# Designing a minibinder for an acidic site on a barstar family protein

The target is a barstar family protein from Sphingomonadaceae, or possibly one domain of it. Its binding site combines acid-rich helices with neighboring loops.

Target sequence: MRTIELDASNWRSFPDFYEALLAGLGAPDWHGRNLDALIDSMVYGGINTIERPFRIQVIGVATAGKDAVDELRNAIVALVEEGAECVISGDCASIEIGPAGKAD

The starting binder, a helical protein of 79 residues: PETLAELLRRFAKGDGEAKEEIIRLAREGDPEIRRRAIYALGHFVFDEEARAAMAEALEREPPSEADRRYLARVLRRAQ

The predicted pose of the binder on its target:
């Protein structure tokens, strides 16, 4: 399983979260910077270089700006509702998206 | 049949027919297809017709209170 590590320690606000995550996923320049777009690309796939299954490992969360951490938490809530396995604890967070459920 | 990902790539290049097809799927698809098409429109919230389609979907079959509040936030950020 591919694991992508993101360092959140210098994130200030929610755009920093998207910049880091989308760069790690190899997203196209036109990728939306909102939770609907994340669900499209991370759950349904087809547009990022990184395709499921994959894991996102975030470190440095404790020193990140509140606005960025809030968006990370919003993303985790949305992704868990779509079947992702997510943990946020202390200075770390992880998002794991398993294999696609059926033929794509 | 063309996938949503293929339609998105065409829309990103300015293909108005691809945009119209994604919007049609958001309006006329079965519930799962409509939901997927609405997520796909999140890539183009700067586009007025895409935003209109997302807003229309919320009006027709509003999701839970949390989902409705979230979609409204997405649409505001696009402005």
């Amino acid at each position: 399983m591919r694991t992508i590590e993101l360092d959140a320690s210098n994130w200030r606000s929610f755009p920093d979260f998207y910049e880091a995550l989308l760069a790690g996923l190899g997203a196209p320049d036109w990728h939306g910077r909102n939770l609907d777009a994340l669900i499209d690309s991370m759950v349904y796939g087809g547009i990022n270089t990184i395709e499921r299954p994959f894991r996102i490992q975030v470190i440095g969360v404790a020193t990140a700006g509140k606005d960025a951490v809030d968006e990370l938490r919003n993303a985790i809530v949305a992704l868990v509702e779509e079947g992702a396995e997510c943990v946020i604890s202390g200075d770390c967070a992880s998002i794991e998206i398993g294999p696609a459920g059926k033929a794509d | 049949p063309e996938t949503l990902a293929e339609l998105l790539r065409r829309f990103a290049k300015g293909d108005g027919e691809a945009k119209e097809e994604i919007i049609r799927l958001a309006r006329e698809g079965d519930p799962e297809i409509r939901r997927r098409a609405i997520y796909a429109l999140g890539h183009f919230v700067f586009d007025e017709e895409a935003r209109a389609a997302m807003a229309e979907a919320l009006e027709r079959e509003p999701p839970s209170e949390a989902d409705r509040r979230y979609l409204a936030r997405v649409l505001r950020r696009a402005q």

Along the target's helices lie the acids D36, D40, E71, E81 and E82, interspersed with packing surfaces such as L35, I39, Y44 and A78. Its loops contribute W30, H31, G32, N34, G46 and I47. All structures and binding effects described here are computed predictions, not measurements.

Every swap is made in the binder, and each mutant is compared with the parent, meaning the best design so far.

## Helices 1 and 3 and the binder's loops

Does Y39K+F46D sacrifice binding strength? No, predicted strength improves, and this mutant becomes the parent. On binder helix 3, Y39 lies against target D36, I39, D40 and Y44 and hydrogen bonds to E82. Lysine keeps the D36 and I39 contacts and forms a salt bridge with D36, a plausible advantage on an acidic surface. Binder helix 5 also adjusts: Y70 reaches target A78 but loses a backbone bond to target D36, R73 pairs with target E71, and D67 approaches the like charge of target E82. Binder position 46 makes no lasting contact either way, but the swaps come together, so neither earns sole credit.

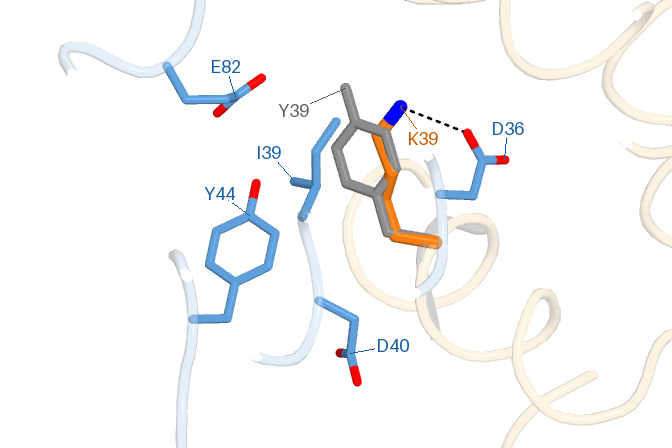
Y39K is shown with target D36, I39, D40, Y44 and E82, with the old side chain gray, the new one orange and target residues blue. Dashes in these pictures mark polar contacts in a single prediction; the discussion ignores those that don't recur across predictions.

Does A12F+H43F leave binding intact? No, it severely impairs predicted binding, and the parent stays. Binder A12 rests on target W30. Binder H43 nestles among target W30, H31, A37 and D40, hydrogen bonding to D40 and the G32 backbone. Phenylalanine can make neither bond, and at position 12 it may be too large. The mutant cannot be placed reliably on the target, so both explanations are inferences.

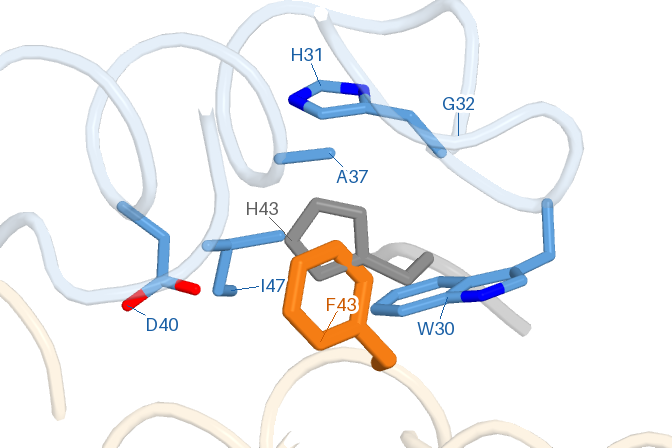
H43F is shown with target W30, H31, G32, A37, D40 and I47.

Should P1S+F11W+P63L bind worse than the parent? No, it is predicted to bind better, and all three swaps carry forward into the new parent. Binder positions 1 and 63 lie in loops and position 11 in helix 1. None holds a contact with the target before or after, so the contacts do not explain the gain.

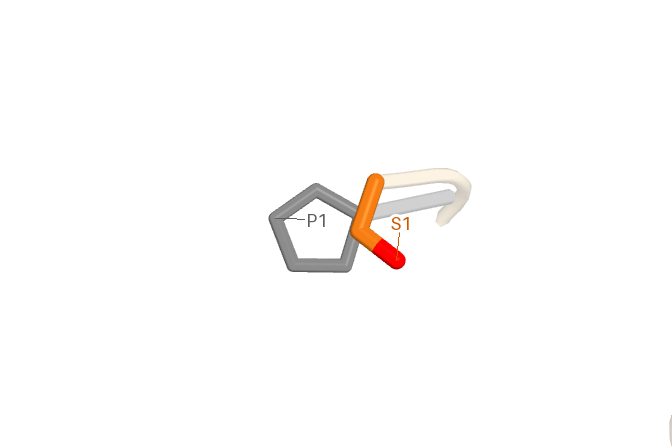
P1S is shown with no target residue near enough to draw.

What does K39R+G42R do to the interaction? It greatly loosens the modelled interaction. Binder R39 trades lysine's salt bridge with target D36 for one with E82. Binder R42 keeps glycine's backbone hydrogen bond to target N34, packs against N34 and D36, and takes over the D36 bridge. Meanwhile binder Y70 leaves target L35 and A78 for D36. Bulk where glycine sits may disturb the neighboring packing at a cost that salt bridges cannot repay.

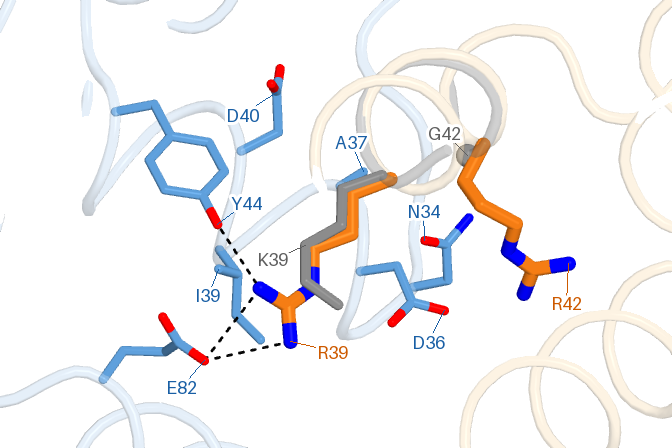
K39R+G42R is shown with target residues including N34, D36, I39 and E82.

What is the predicted binding consequence of L8Q+R35Q+R73W? Decline, and a large one. Binder L8 covers target W30 and I47, whereas glutamine gives up I47 and hydrogen bonds to D40. Binder R35 bonds to target Y44 and pairs with E82, and glutamine there does neither. Binder W73 leans on target E71, which the arginine only grazes. Lost hydrophobic cover and lost charge pairing could both contribute.

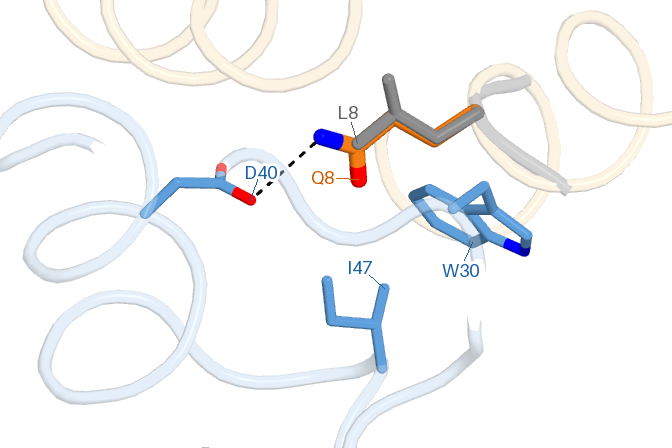
L8Q is shown with target W30, D40 and I47.

## Helix 5 alongside helix 3

Is L71E+V74A expected to increase affinity? No, a decrease is expected. Binder L71 just brushes target D36, and glutamate puts a negative charge beside that acid. Binder V74 touches target N34 and D36, while the shorter alanine reaches only N34. Repulsion and thinner packing around D36 are the likely costs.

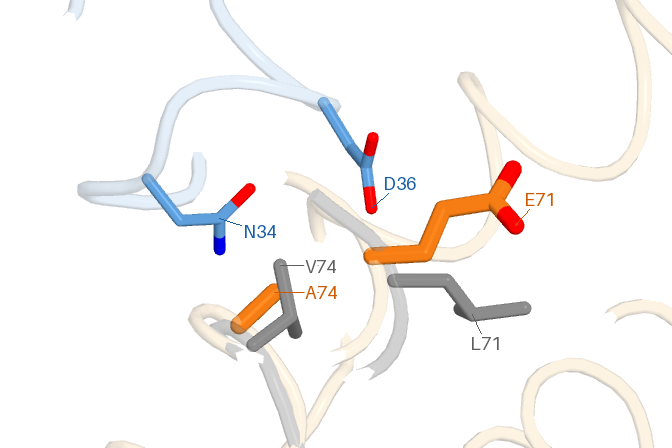
L71E+V74A is shown with target N34 and D36.

Does G42L+Y70H sacrifice binding strength? Yes, much of the predicted strength is lost, and no dependable bound arrangement emerges. In the parent, G42 brings its backbone close enough to bond with target N34, while Y70 lies on target L35 and A78 and hydrogen bonds to E81. Leucine may obstruct that close approach, and histidine offers less hydrophobic surface than tyrosine.

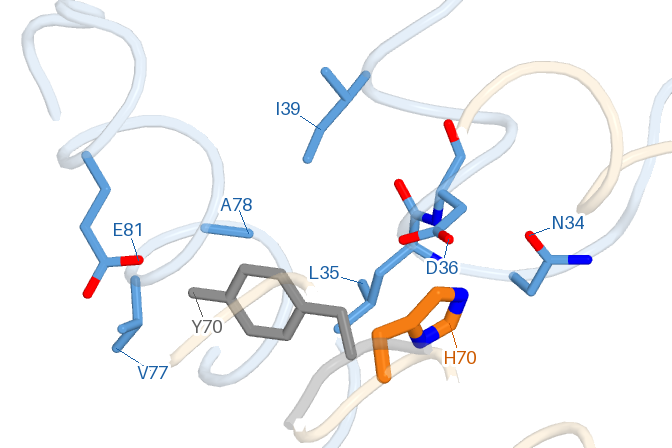
Y70H is overlaid on the parent's pose, with target residues including L35, A78 and E81.

Does A40F+Y70A leave binding intact? No, predicted binding suffers badly. Binder A70 retains target L35 but loses tyrosine's contacts with A78 and E81. Binder A40 scarcely reaches target D40, whereas phenylalanine presses a nonpolar ring against this acid. A gap in one place and a crowded charge in another could explain the loss, despite a new contact between binder R73 and target N74.

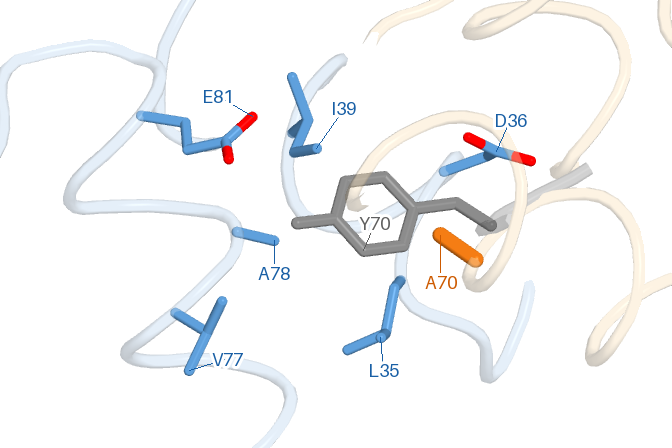
Y70A is shown with target L35, D36, I39, V77, A78 and E81.

Should we expect R35H+H43F+A66Q to bind worse than the parent? Yes, far worse in the prediction, with no trustworthy placement on the target. Histidine at binder position 35 is shorter than arginine and usually neutral, making it a poor substitute in the bridge to target E82. Binder F43 again lacks the groups that bond to target G32 and D40. Binder A66 only skims target E81, so its swap is harder to interpret.

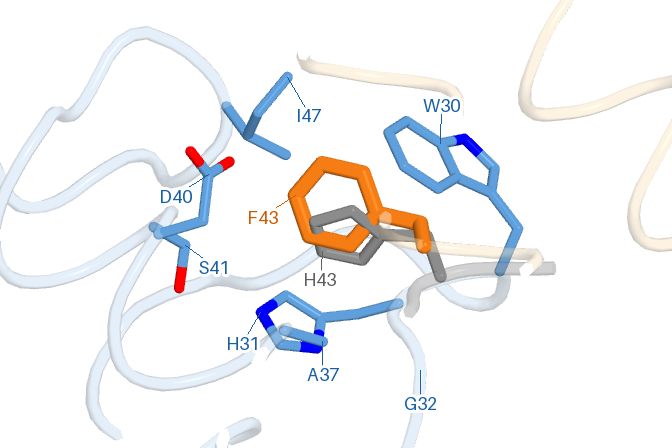
H43F is shown with target residues including W30, H31, G32, A37 and D40.

What does I38A+R73N do to the interaction? It loosens the predicted interaction. Binder I38 makes only glancing contact with target D36, as binder R73 does with target L35, E71 and N74. Neither replacement maintains a contact. Such small losses explain little, though isoleucine may support the binder's fold and arginine may attract the acidic surface from a distance.

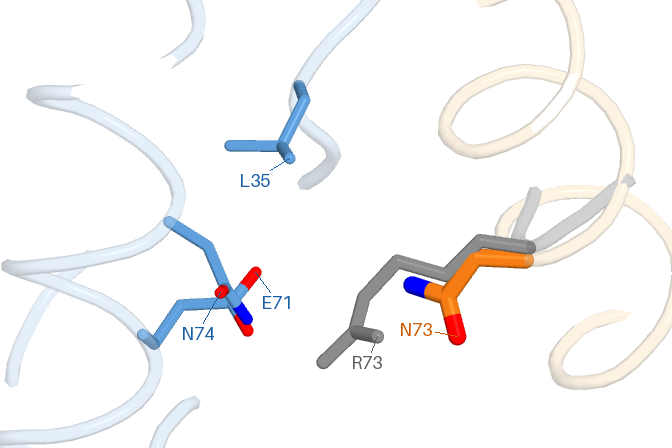
R73N is shown with target L35, E71 and N74.

## The flanks at target W30 and E71

What verdict describes the effect of A12I+L71R+R77L on predicted binding? Decline, a steep one, with the bound geometry left uncertain. Binder R77 lies against target F14 and forms a salt bridge with E71, a pairing leucine cannot make. Branched isoleucine may not fit where binder A12 meets target W30. Binder R71 could in principle complement target D36, but it does not rescue this combination.

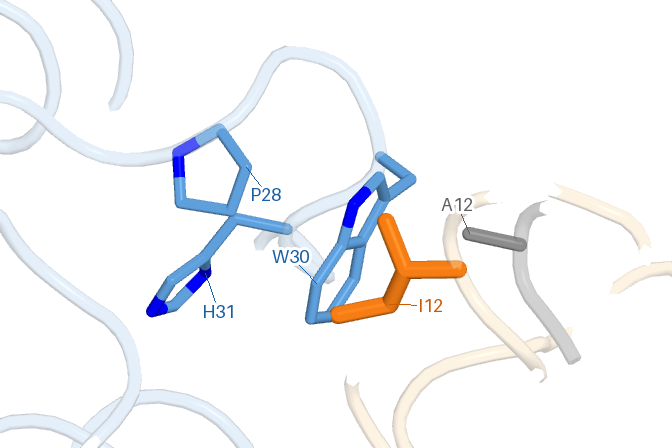
A12I is overlaid on the parent's pose, with target P28, W30 and H31.

Is L8I+V45K+R77K expected to raise affinity? No, it is expected to lower it. Binder I8 still covers target W30 and I47, and position 45 still hardly reaches target N34. Binder K77, however, loses the bridge to target E71 and most of the contact with F14, suggesting that charge alone cannot replace arginine's reach. Other contacts shift too: binder R9 meets target W30 as binder F44 leaves it, and binder Y70 loses its bond to target E81. The cost may therefore be shared.

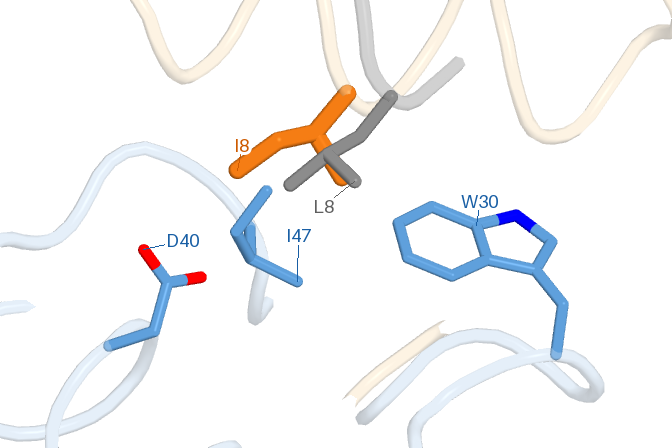
L8I is shown with target W30, D40 and I47.

Does R9H+R69E+V74I sacrifice binding strength? No, predicted strength is about the same, and the parent is retained. Binder H9 preserves the hydrogen bond to the target's G46 backbone and adds contact with W30. Binder I74 covers target N34 and D36 as valine does. Binder E69 gives up the salt bridge to target E81, while binder D67 is no longer close to target E82. These changes may be minor or may offset one another.

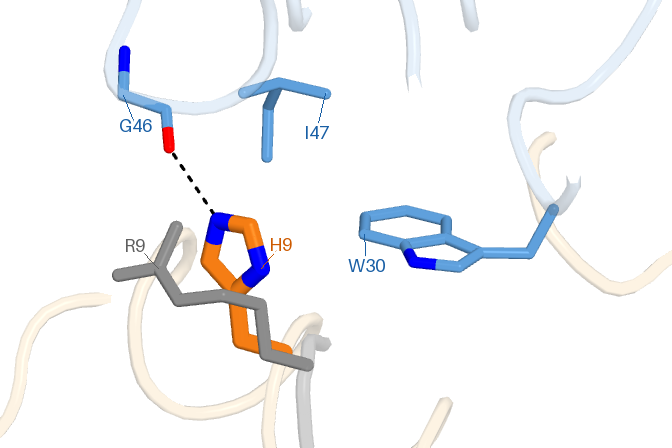
R9H is shown with target W30, G46 and I47.

## Around target D40 and Y44

Does R36I+F44A leave binding intact? No, modelled binding is greatly impaired, and the mutant finds no convincing position on the target. The parent lays R36 against target Y44 and its loop residue F44 against target W30. Both replacements are shorter, so lost packing on these two aromatic rings is a reasonable inference.

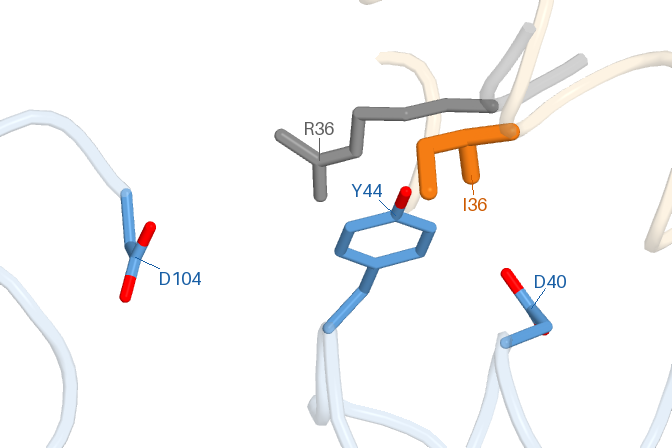
R36I is overlaid on the parent's pose, with target D40, Y44 and D104.

Should K39R+L71H bind worse than the parent? No, it is predicted to bind about equally well, and the parent stays. Binder R39 shifts the salt bridge from target D36 to E82 and gains a hydrogen bond to Y44, just as binder R35 loses its own. Binder H71 packs against and bonds to target D36. This looks like an even exchange, and it points toward G42R as the likelier problem in K39R+G42R.

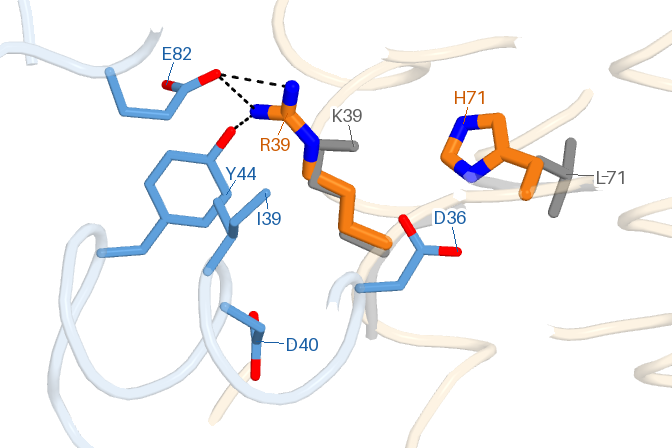
K39R+L71H is shown with target D36, I39, D40, Y44 and E82.

What does K39R+Y70L do to the interaction? Nothing notable: the predicted interaction holds, and the parent is unchanged. Binder R39 again pairs with target E82 instead of D36. Binder L70 cannot hydrogen bond to target E81, but it still spans L35 and A78, which alanine fails to do. Hydrophobic coverage therefore seems more important here than the tyrosine hydroxyl.

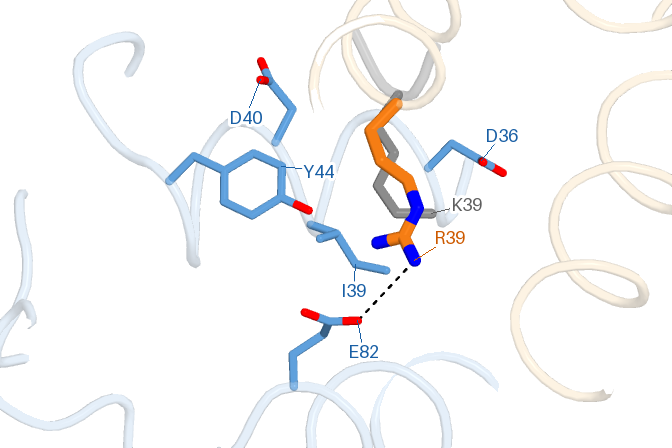
K39R is shown with target D36, I39, D40, Y44 and E82.

What does R35K+K39R+H43F bring to predicted binding? Decline, and a severe one, with no reliable model of the complex. Lysine keeps the charge at binder position 35 but may not engage both target Y44 and E82. K39R is tolerated in other mutants, so suspicion falls mainly on H43F and its inability to bond with target G32 and D40. Every mutant carrying it fares far worse, although it is never tested alone.

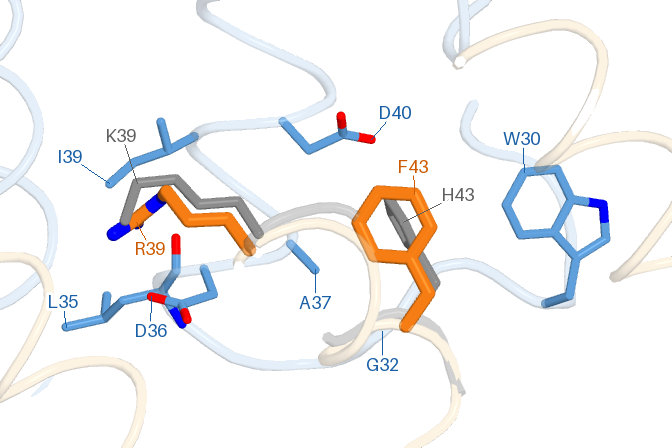
K39R+H43F is overlaid on the parent's pose, with target residues including W30, G32, D36 and D40.

## The whole interface

The best design is the start plus Y39K+F46D and P1S+F11W+P63L. It is predicted to bind far better than the starting binder, and its interface is modelled with confidence.

Its sequence: SETLAELLRRWAKGDGEAKEEIIRLAREGDPEIRRRAIKALGHFVDDEEARAAMAEALEREPLSEADRRYLARVLRRAQ

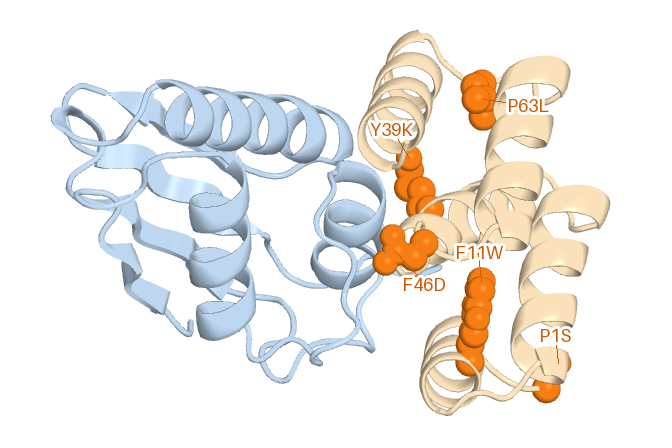
The final complex shows the target in pale blue and the binder in pale orange, with side chains that differ from the start as orange spheres.

So what does this target want from a binder? On helix 3, the predictions favor positive side chains facing its acids: arginine at 35 for target E82, and lysine or arginine at 39 for target D36 or E82. Beside them they favor glycine at 42, close to target N34, and histidine at 43, bonding to target G32 and D40.

Around this polar center, they favor well-fitted packing: binder L8, a small A12 and an aromatic F44 on target W30, and binder R36 on target Y44. On helix 5, tyrosine or leucine suits position 70, valine or isoleucine suits 74, and arginine at 77 reaches target E71.

They argue against bulk at binder positions 12, 40 and 42, phenylalanine at 43, an acid at 71, and trimming the packing residues to alanine. Because every mutant combines swaps, these preferences remain inferences about individual positions.